# Side-chain changes in a minibinder against a TetR/AcrR family regulator

The target is a TetR/AcrR family transcriptional regulator from Gammaproteobacteria. The site is almost entirely helical and mixes hydrophobic patches with polar and charged side chains.

Target sequence: MTIKKKGRPKASEAGLFEEKILACATDLFMSQGYGRTSISQILSVSDCGKSAFYLRFGDKESLFSAVVQRSIRTLFTELGEAPKYGNLNDCLQQVGEKLAVGMLADRCIAFIRITAAETLNFPLLAQKAYQSSLTGSVDYVESAIKTFFEGRDDDHLREIAVRFCELVIQPLCFQAAFGCLPENSKEHICDHVSDVIVLLNAKGLINSL

Starting minibinder: MEETVKKLKEMLEKSEDKALRKFLKWAIEFGEKAMKSEGENKEVALAFLGEIAEVLEMWYEFEQELKS

This is the structural model for those sequences.
């Protein structure tokens, strides 16, 4: 364990160890995959101690889950505040496009492909990555459309956000994972989001507002 | 879970979308391999297949609604 032992530790200093490990692990997982990356290799590259690693992360699978969570947080930090203008349909179009473009950036696609490649060998890992991504996307959409539901049932708001993300994000992410995205992906994303909104209106989910 | 794989095969027979067909083929192969595996990984893999199948079914229904 590389120990920092000068004066009274600050909260940001306690987090720097964790971030150092996560950054190194992210780079290694992205460059050589989950299966080919060892804890010893991560510790060597990060110059961090074994006991501190096991205390904070436990094992390689838990570390990968933490890497996924960090990647999701980074994505939403980079996306920033969701657009909030026009009517509900306008807002859904814009937030869906912004979210999809962000999730389909080269870095995110590479990570999705690595996770998908490990699915048969590490199904719990894949399941957790999938659920975390969906939850983050739902929270982002929900935040964007919340004002249209003030004074209404919060369960209905979340139902809309969940259905929207399931139909927008999951198909696009799976298309990317299997190398099936069209070369004109920006136009494809726009059309796909528009079609989802048409479907949700036709099913009565969003026009009941 | 045999019912889940059967449903995926039925969707594959009717789907015309190139990307959806590729994912359906992957999911069927994943499910068949998961059914042959043993232990805790089998239970988790089959649960995950259930989640994937729900998304694929919604995508399939989405494709069918837009054609009509």
């Amino acid at each position: 364990m590389t120990i920092k032992k000068k004066g009274r530790p600050k909260a940001s200093e306690a987090g720097l160890f964790e971030e150092k490990i996560l950054a190194c692990a992210t780079d290694l997982f992205m460059s050589q995959g989950y299966g080919r990356t060892s804890i010893s290799q991560i510790l060597s590259v990060s110059d961090c101690g074994k006991s501190a690693f096991y205390l904070r992360f436990g094992d390689k699978e838990s570390l990968f889950s933490a890497v996924v969570q960090r990647s999701i947080r980074t994505l939403f930090t980079e996306l920033g505040e969701a657009p909030k203008y026009g009517n509900l349909n306008d807002c859904l179009q814009q937030v869906g496009e912004k979210l999809a473009v962000g999730m389909l950036a080269d870095r995110c696609i590479a990570f999705i492909r690595i996770t998908a490649a490990e699915t048969l060998n590490f199904p719990l890992l894949a399941q957790k990555a999938y659920q975390s991504s969906l939850t983050g996307s739902v929270d982002y959409v929900e935040s964007a459309i919340k004002t249209f539901f003030e004074g209404r049932d919060d369960d209905h708001l979340r139902e809309i956000a969940v259905r929207f993300c399931e139909l927008v994000i999951q198909p696009l992410c799976f298309q990317a994972a299997f190398g099936c995205l069209p070369e004109n992906s920006k136009e494809h994303i726009c059309d796909h989001v528009s079609d989802v909104i048409v479907l949700l209106n036709a099913k009565g989910l969003i026009n009941s507002l | 879970m045999e019912e889940t794989v059967k449903k995926l095969k039925e969707m594959l027979e009717k789907s015309e979308d190139k990307a959806l067909r590729k994912f359906l083929k992957w999911a069927i192969e994943f499910g068949e391999k998961a059914m042959k595996s043993e232990g805790e990984n089998k239970e988790v893999a089959l649960a995950f297949l259930g989640e994937i199948a729900e998304v694929l079914e919604m995508w399939y229904e989405f494709e069918q609604e837009l054609k009509s």

The binder has 68 residues, so every residue numbered above 100 belongs to the target. Binder helix 2 lies against T119, L120, F174, F178 and C180, while helix 3 runs from P123 past Q170 to K203. All structures, gains, losses and neutral effects described here are computational estimates rather than measurements. Each mutant is made from, and compared with, the best design so far, called the incumbent.

## F to L at position 62

F62, on helix 3, rests against H192, D195, V196 and L199. With leucine in its place, predicted binding to the target is higher, and the mutant becomes the incumbent. L62 keeps D195 and L199, and binder V55 gains a contact with E166. A smaller hydrophobic side chain may let the helix settle more comfortably.

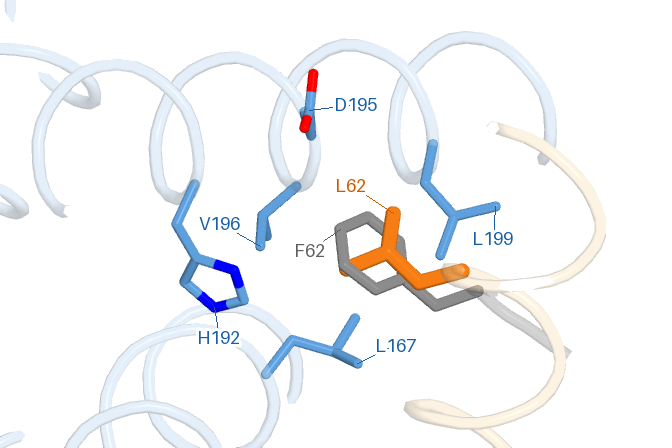
F to L at position 62 near H192, D195, V196 and L199, with the old side chain gray, the new one orange and target residues blue. In every panel, a dashed line is a polar contact in that particular model; the text counts only contacts that most of the models share.

## F to R at position 30

F30, on helix 2, lies against T119 and L120. The model suggests that arginine leaves affinity lower than before, so the incumbent stands. R30 hydrogen-bonds to T119 and still meets L120. Elsewhere, binder F23 and W26 gain contacts, while K22 loses F178 and V55 loses E166. In this background, the hydrogen bond may not repay the rearranged packing.

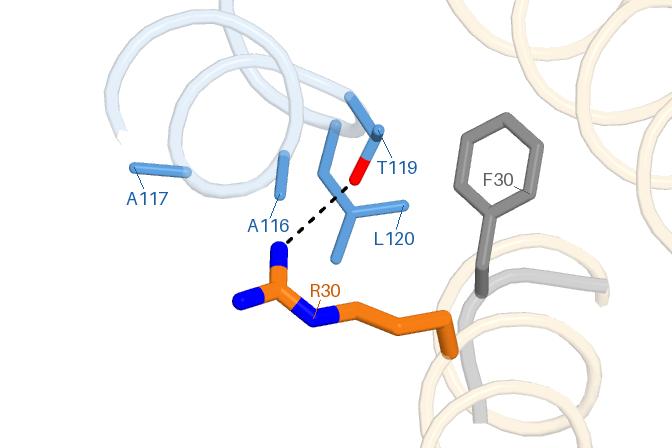
F to R at position 30, beside T119 and L120.

## N to Y at position 41

N41, early in helix 3, touches P123. If tyrosine is engineered in here, the target is expected to find the binder a far looser partner, and the change is dropped. No reliable bound arrangement emerges. The position may depend on the particular size and polar groups of asparagine.

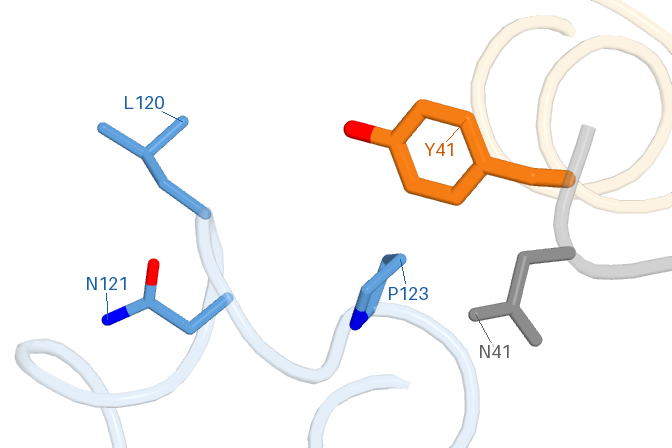
N to Y at position 41, with L120, N121 and P123.

## A to L at position 19

A19, on helix 2, sits against Q175 and the loop residue C180. Compared with the incumbent, the leucine mutant is predicted to be far worse and is set aside. Its position on the target is uncertain, but a space that suits a methyl group may be too tight for leucine.

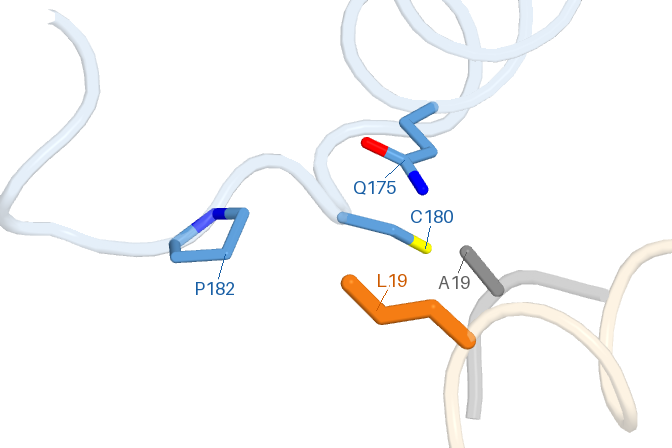
A to L at position 19, near Q175 and C180.

## V to H at position 55

V55, midway along helix 3, contacts E166 and Q170. For the change to histidine, computed binding is much lower, and valine stays. The mutant cannot be placed with confidence. Although its neighbours are polar, this position may need compact, nonpolar packing that an imidazole ring cannot supply.

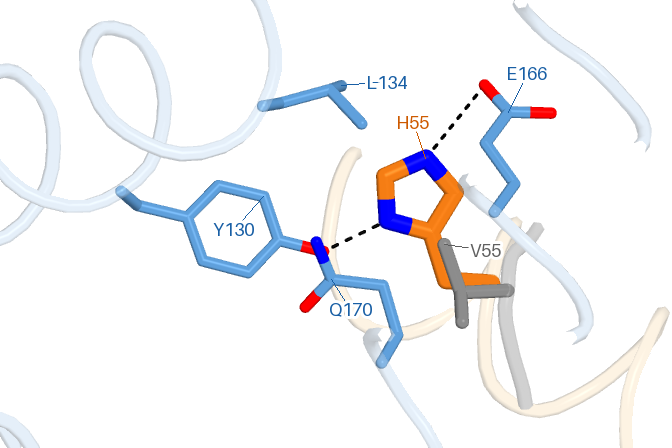
V to H at position 55, with Y130, E166 and Q170.

## W to F at position 59

W59, on helix 3, leans on P171 and Q175. The model suggests that phenylalanine leaves affinity far lower than before, so tryptophan is retained. There is no dependable complex to inspect. Phenylalanine is also aromatic, which suggests that the reach and breadth of the indole matter.

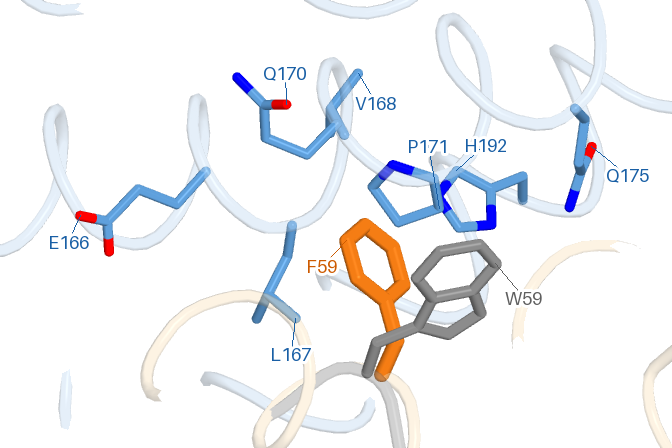
W to F at position 59, laid onto the earlier design's pose near P171 and Q175.

## N to D at position 41

This change puts aspartate in place of N41, the helix 3 neighbour of P123. The target is predicted to find this binder a much looser partner, and the incumbent remains. The binding geometry is unresolved. Aspartate is about the size of asparagine, so its charge or its lack of a side-chain hydrogen-bond donor may be responsible.

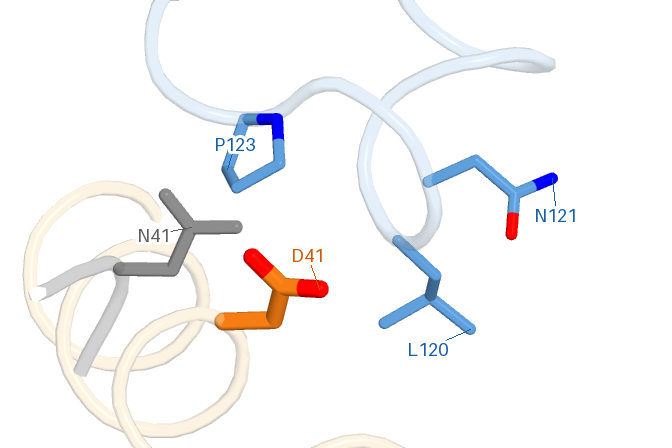
N to D at position 41, with L120, N121 and P123.

## N to F at position 41

Here phenylalanine replaces the same asparagine beside P123. Against the incumbent, the mutant is computed to be far worse and is discarded, again without a trustworthy structure. Tyrosine, aspartate and phenylalanine all remove the small, neutral amide, whose loss is the simplest shared explanation.

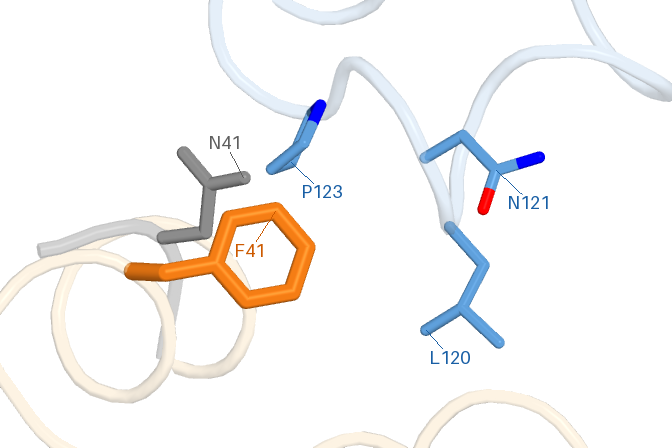
N to F at position 41, laid onto the earlier design's pose near N121 and P123.

## K to Y at position 18, K to M at position 22 and W to V at position 26

Along helix 2, K18 touches C180, K22 touches F178 and C180, and W26 touches T119. For the three changes together, predicted binding is much lower, and none is kept. No convincing complex is obtained. Two positive charges and a large ring are lost at once, so no single change can be blamed.

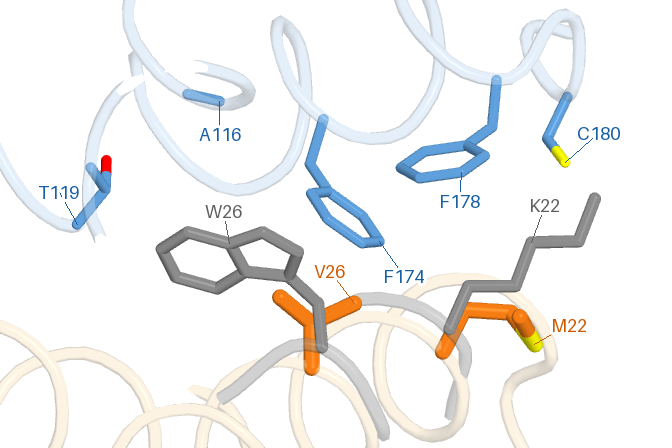
K to M at position 22 and W to V at position 26, with T119, F178 and C180.

## M to N at position 58

M58, on helix 3, stretches across R163, E166 and L167. The model suggests that asparagine leaves affinity lower than before, and methionine stays. N58 hydrogen-bonds to E166 and keeps L167 but loses R163. Binder V55 also loses E166, although W26 and L62 gain contacts. A short polar side chain probably covers this surface less well than flexible methionine.

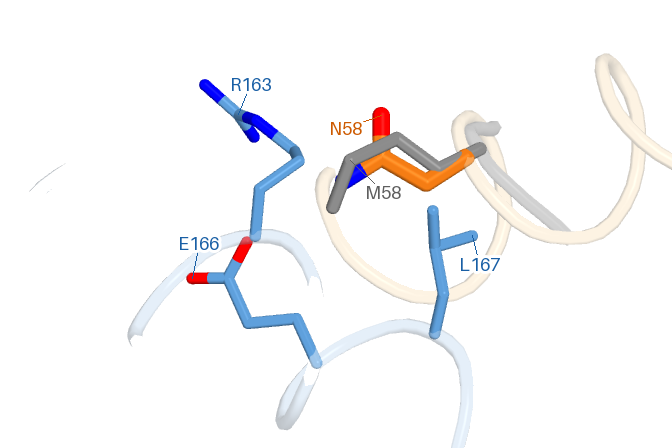
M to N at position 58, with R163, E166 and L167.

## V to K at position 55

Lysine replaces V55, which faces the acidic E166 and Q170 from helix 3. With this change, the target is expected to find the binder a far looser partner, so the incumbent holds. The modelled placement is unreliable. As with histidine, a larger polar side chain may fit poorly, whatever attraction E166 offers.

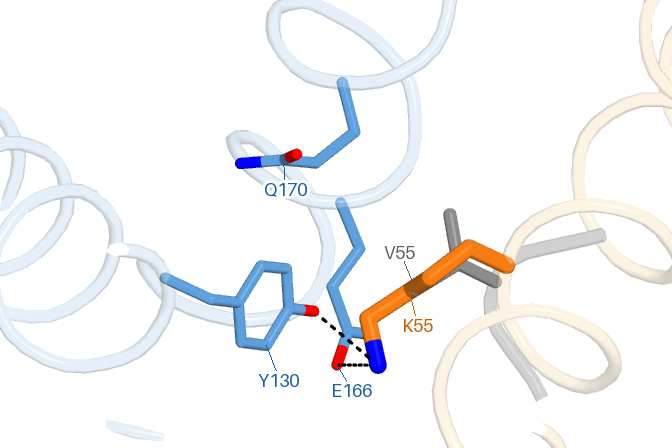
V to K at position 55, with Y130, E166 and Q170.

## F to A at position 23

F23, on helix 2, meets the target's F174. Relative to the incumbent, the alanine mutant is predicted to be far better and takes its place. A23 still touches F174, and binder W26 now reaches A116. The ring may have crowded the interface, with a methyl group letting helix 2 sit more snugly.

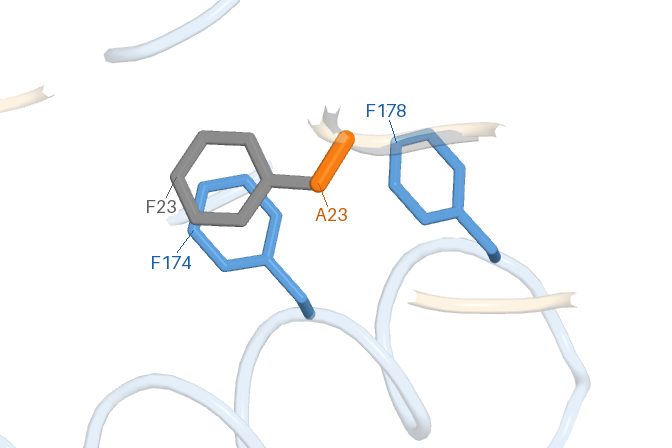
F to A at position 23, beside F174 and F178.

## V to A at position 44

V44, on helix 3, contacts P123 and L124. For the change to alanine, predicted binding is about steady, and the incumbent is kept. A44 holds P123 but loses L124, suggesting that the extra bulk of valine contributes little.

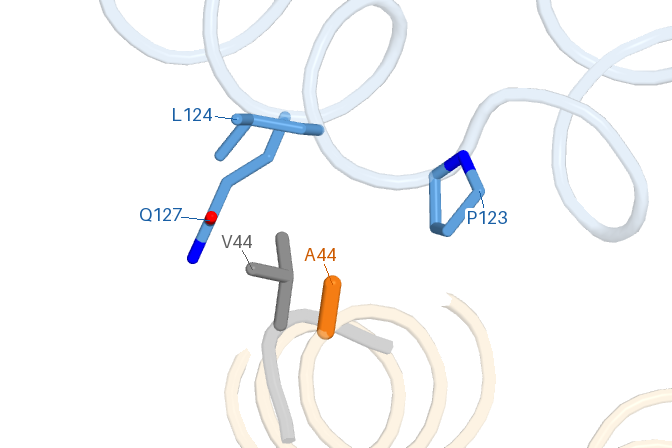
V to A at position 44, with P123, L124 and Q127.

## F to R at position 30, V to A at position 44 and L to M at position 66

On helix 2, F30 touches T119 and L120. On helix 3, V44 touches P123 and L124, and L66 touches D195. The model suggests that the combination leaves affinity higher than before, and all three changes enter the incumbent.

R30 contacts only L120, A44 meets both P123 and L124, and M66 reaches V198 as well as D195. Binder I52 gains Y130, and W59 gains Q175. The longer methionine may help, or arginine may be better tolerated now that position 23 is alanine, but no mutant isolates either effect.

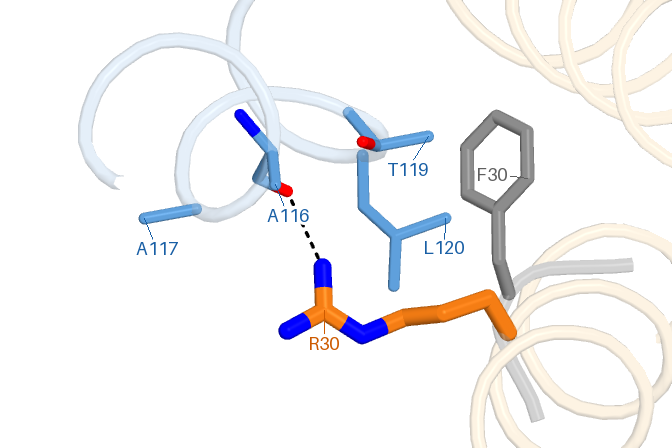
F to R at position 30, with A116, T119 and L120.

## E to N at position 61

E61, on helix 3, lies against K203 and forms a salt bridge with it. If asparagine is introduced, the target is predicted to find the binder a much looser partner, so glutamate stays. The new contacts cannot be assigned reliably. Shorter and uncharged, asparagine cannot form the salt bridge, which plausibly explains the loss.

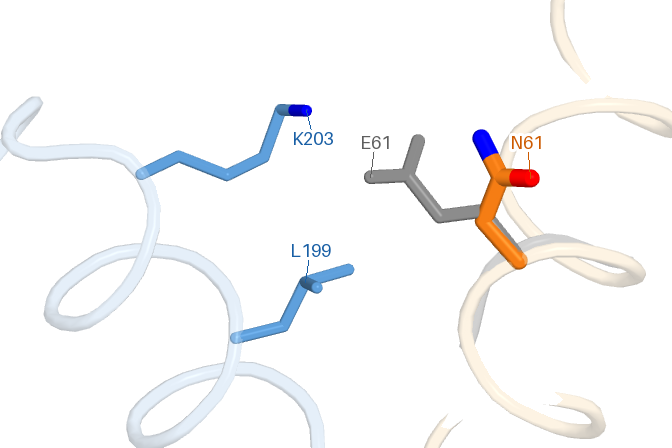
E to N at position 61, laid onto the earlier design's pose near L199 and K203.

## E to L at position 51

E51, on helix 3, rests on Q127 and hydrogen-bonds to both Q127 and Q131. Set against the incumbent, the leucine mutant is computed to be far worse and is not adopted. No credible docking emerges. Leucine would probably leave the two glutamine amides facing a side chain that cannot bond to them.

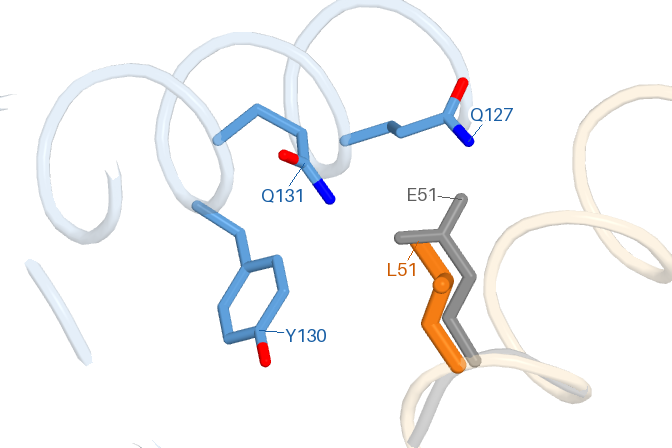
E to L at position 51, laid onto the earlier design's pose near Q127 and Q131.

## W to V at position 26, M to Q at position 58 and E to M at position 65

W26, on helix 2, contacts A116 and F174. On helix 3, M58 contacts E166 and L167, and E65 contacts L199. For these changes together, modelled binding is much lower, and the incumbent stands.

V26 touches only F178, Q58 keeps only L167, and M65 meets V198 and L199. Binder R30 loses L120, and I52 loses Y130. Both mutants containing V26 fare badly, which casts suspicion on removing the tryptophan, but that change is never tested alone.

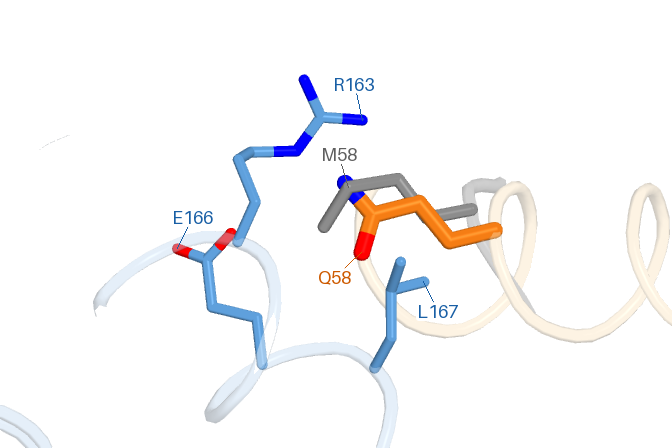
M to Q at position 58, with R163, E166 and L167.

## The final design and what the target wants

The best design overall carries F to A at position 23, F to R at position 30, V to A at position 44, F to L at position 62 and L to M at position 66. It is predicted to be far better than the start, and its interface is modelled with confidence.

Final sequence: MEETVKKLKEMLEKSEDKALRKALKWAIERGEKAMKSEGENKEAALAFLGEIAEVLEMWYELEQEMKS

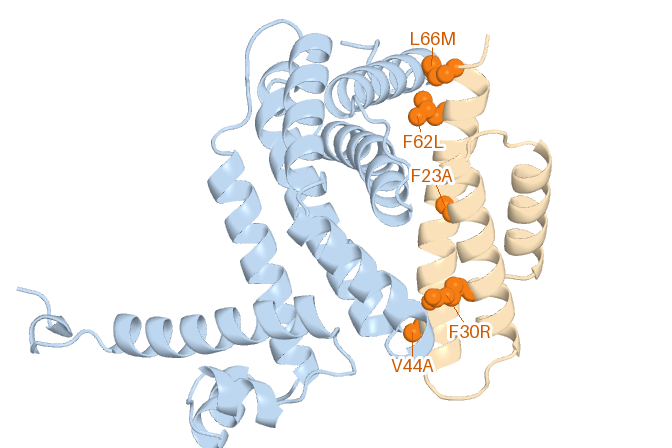
The whole final complex, with the target pale blue, the binder pale orange and side chains that differ from the start as orange spheres.

On binder helix 2, the predictions favor alanine at positions 19 and 23, facing Q175, C180 and F174. They probably also favor tryptophan at 26, though that evidence comes from combined changes.

On helix 3, they favor hydrophobic side chains of particular sizes: valine at 55 against E166 and Q170, methionine at 58 over L167, tryptophan at 59 across P171, F174 and Q175, and leucine rather than phenylalanine at 62. They also favor keeping three polar residues: N41, which in the final model hydrogen-bonds to the backbone of N121, E51 opposite Q127 and Q131, and E61 opposite K203. Position 44 accepts valine or alanine, R30 and M66 are supported only in combination, and F48 packs broadly but is untested.

The predictions disfavor added bulk at 19, a phenyl ring at 23, larger polar residues at 55, a short amide at 58, a smaller ring at 59, and giving up the amide at 41 or the carboxylates at 51 and 61.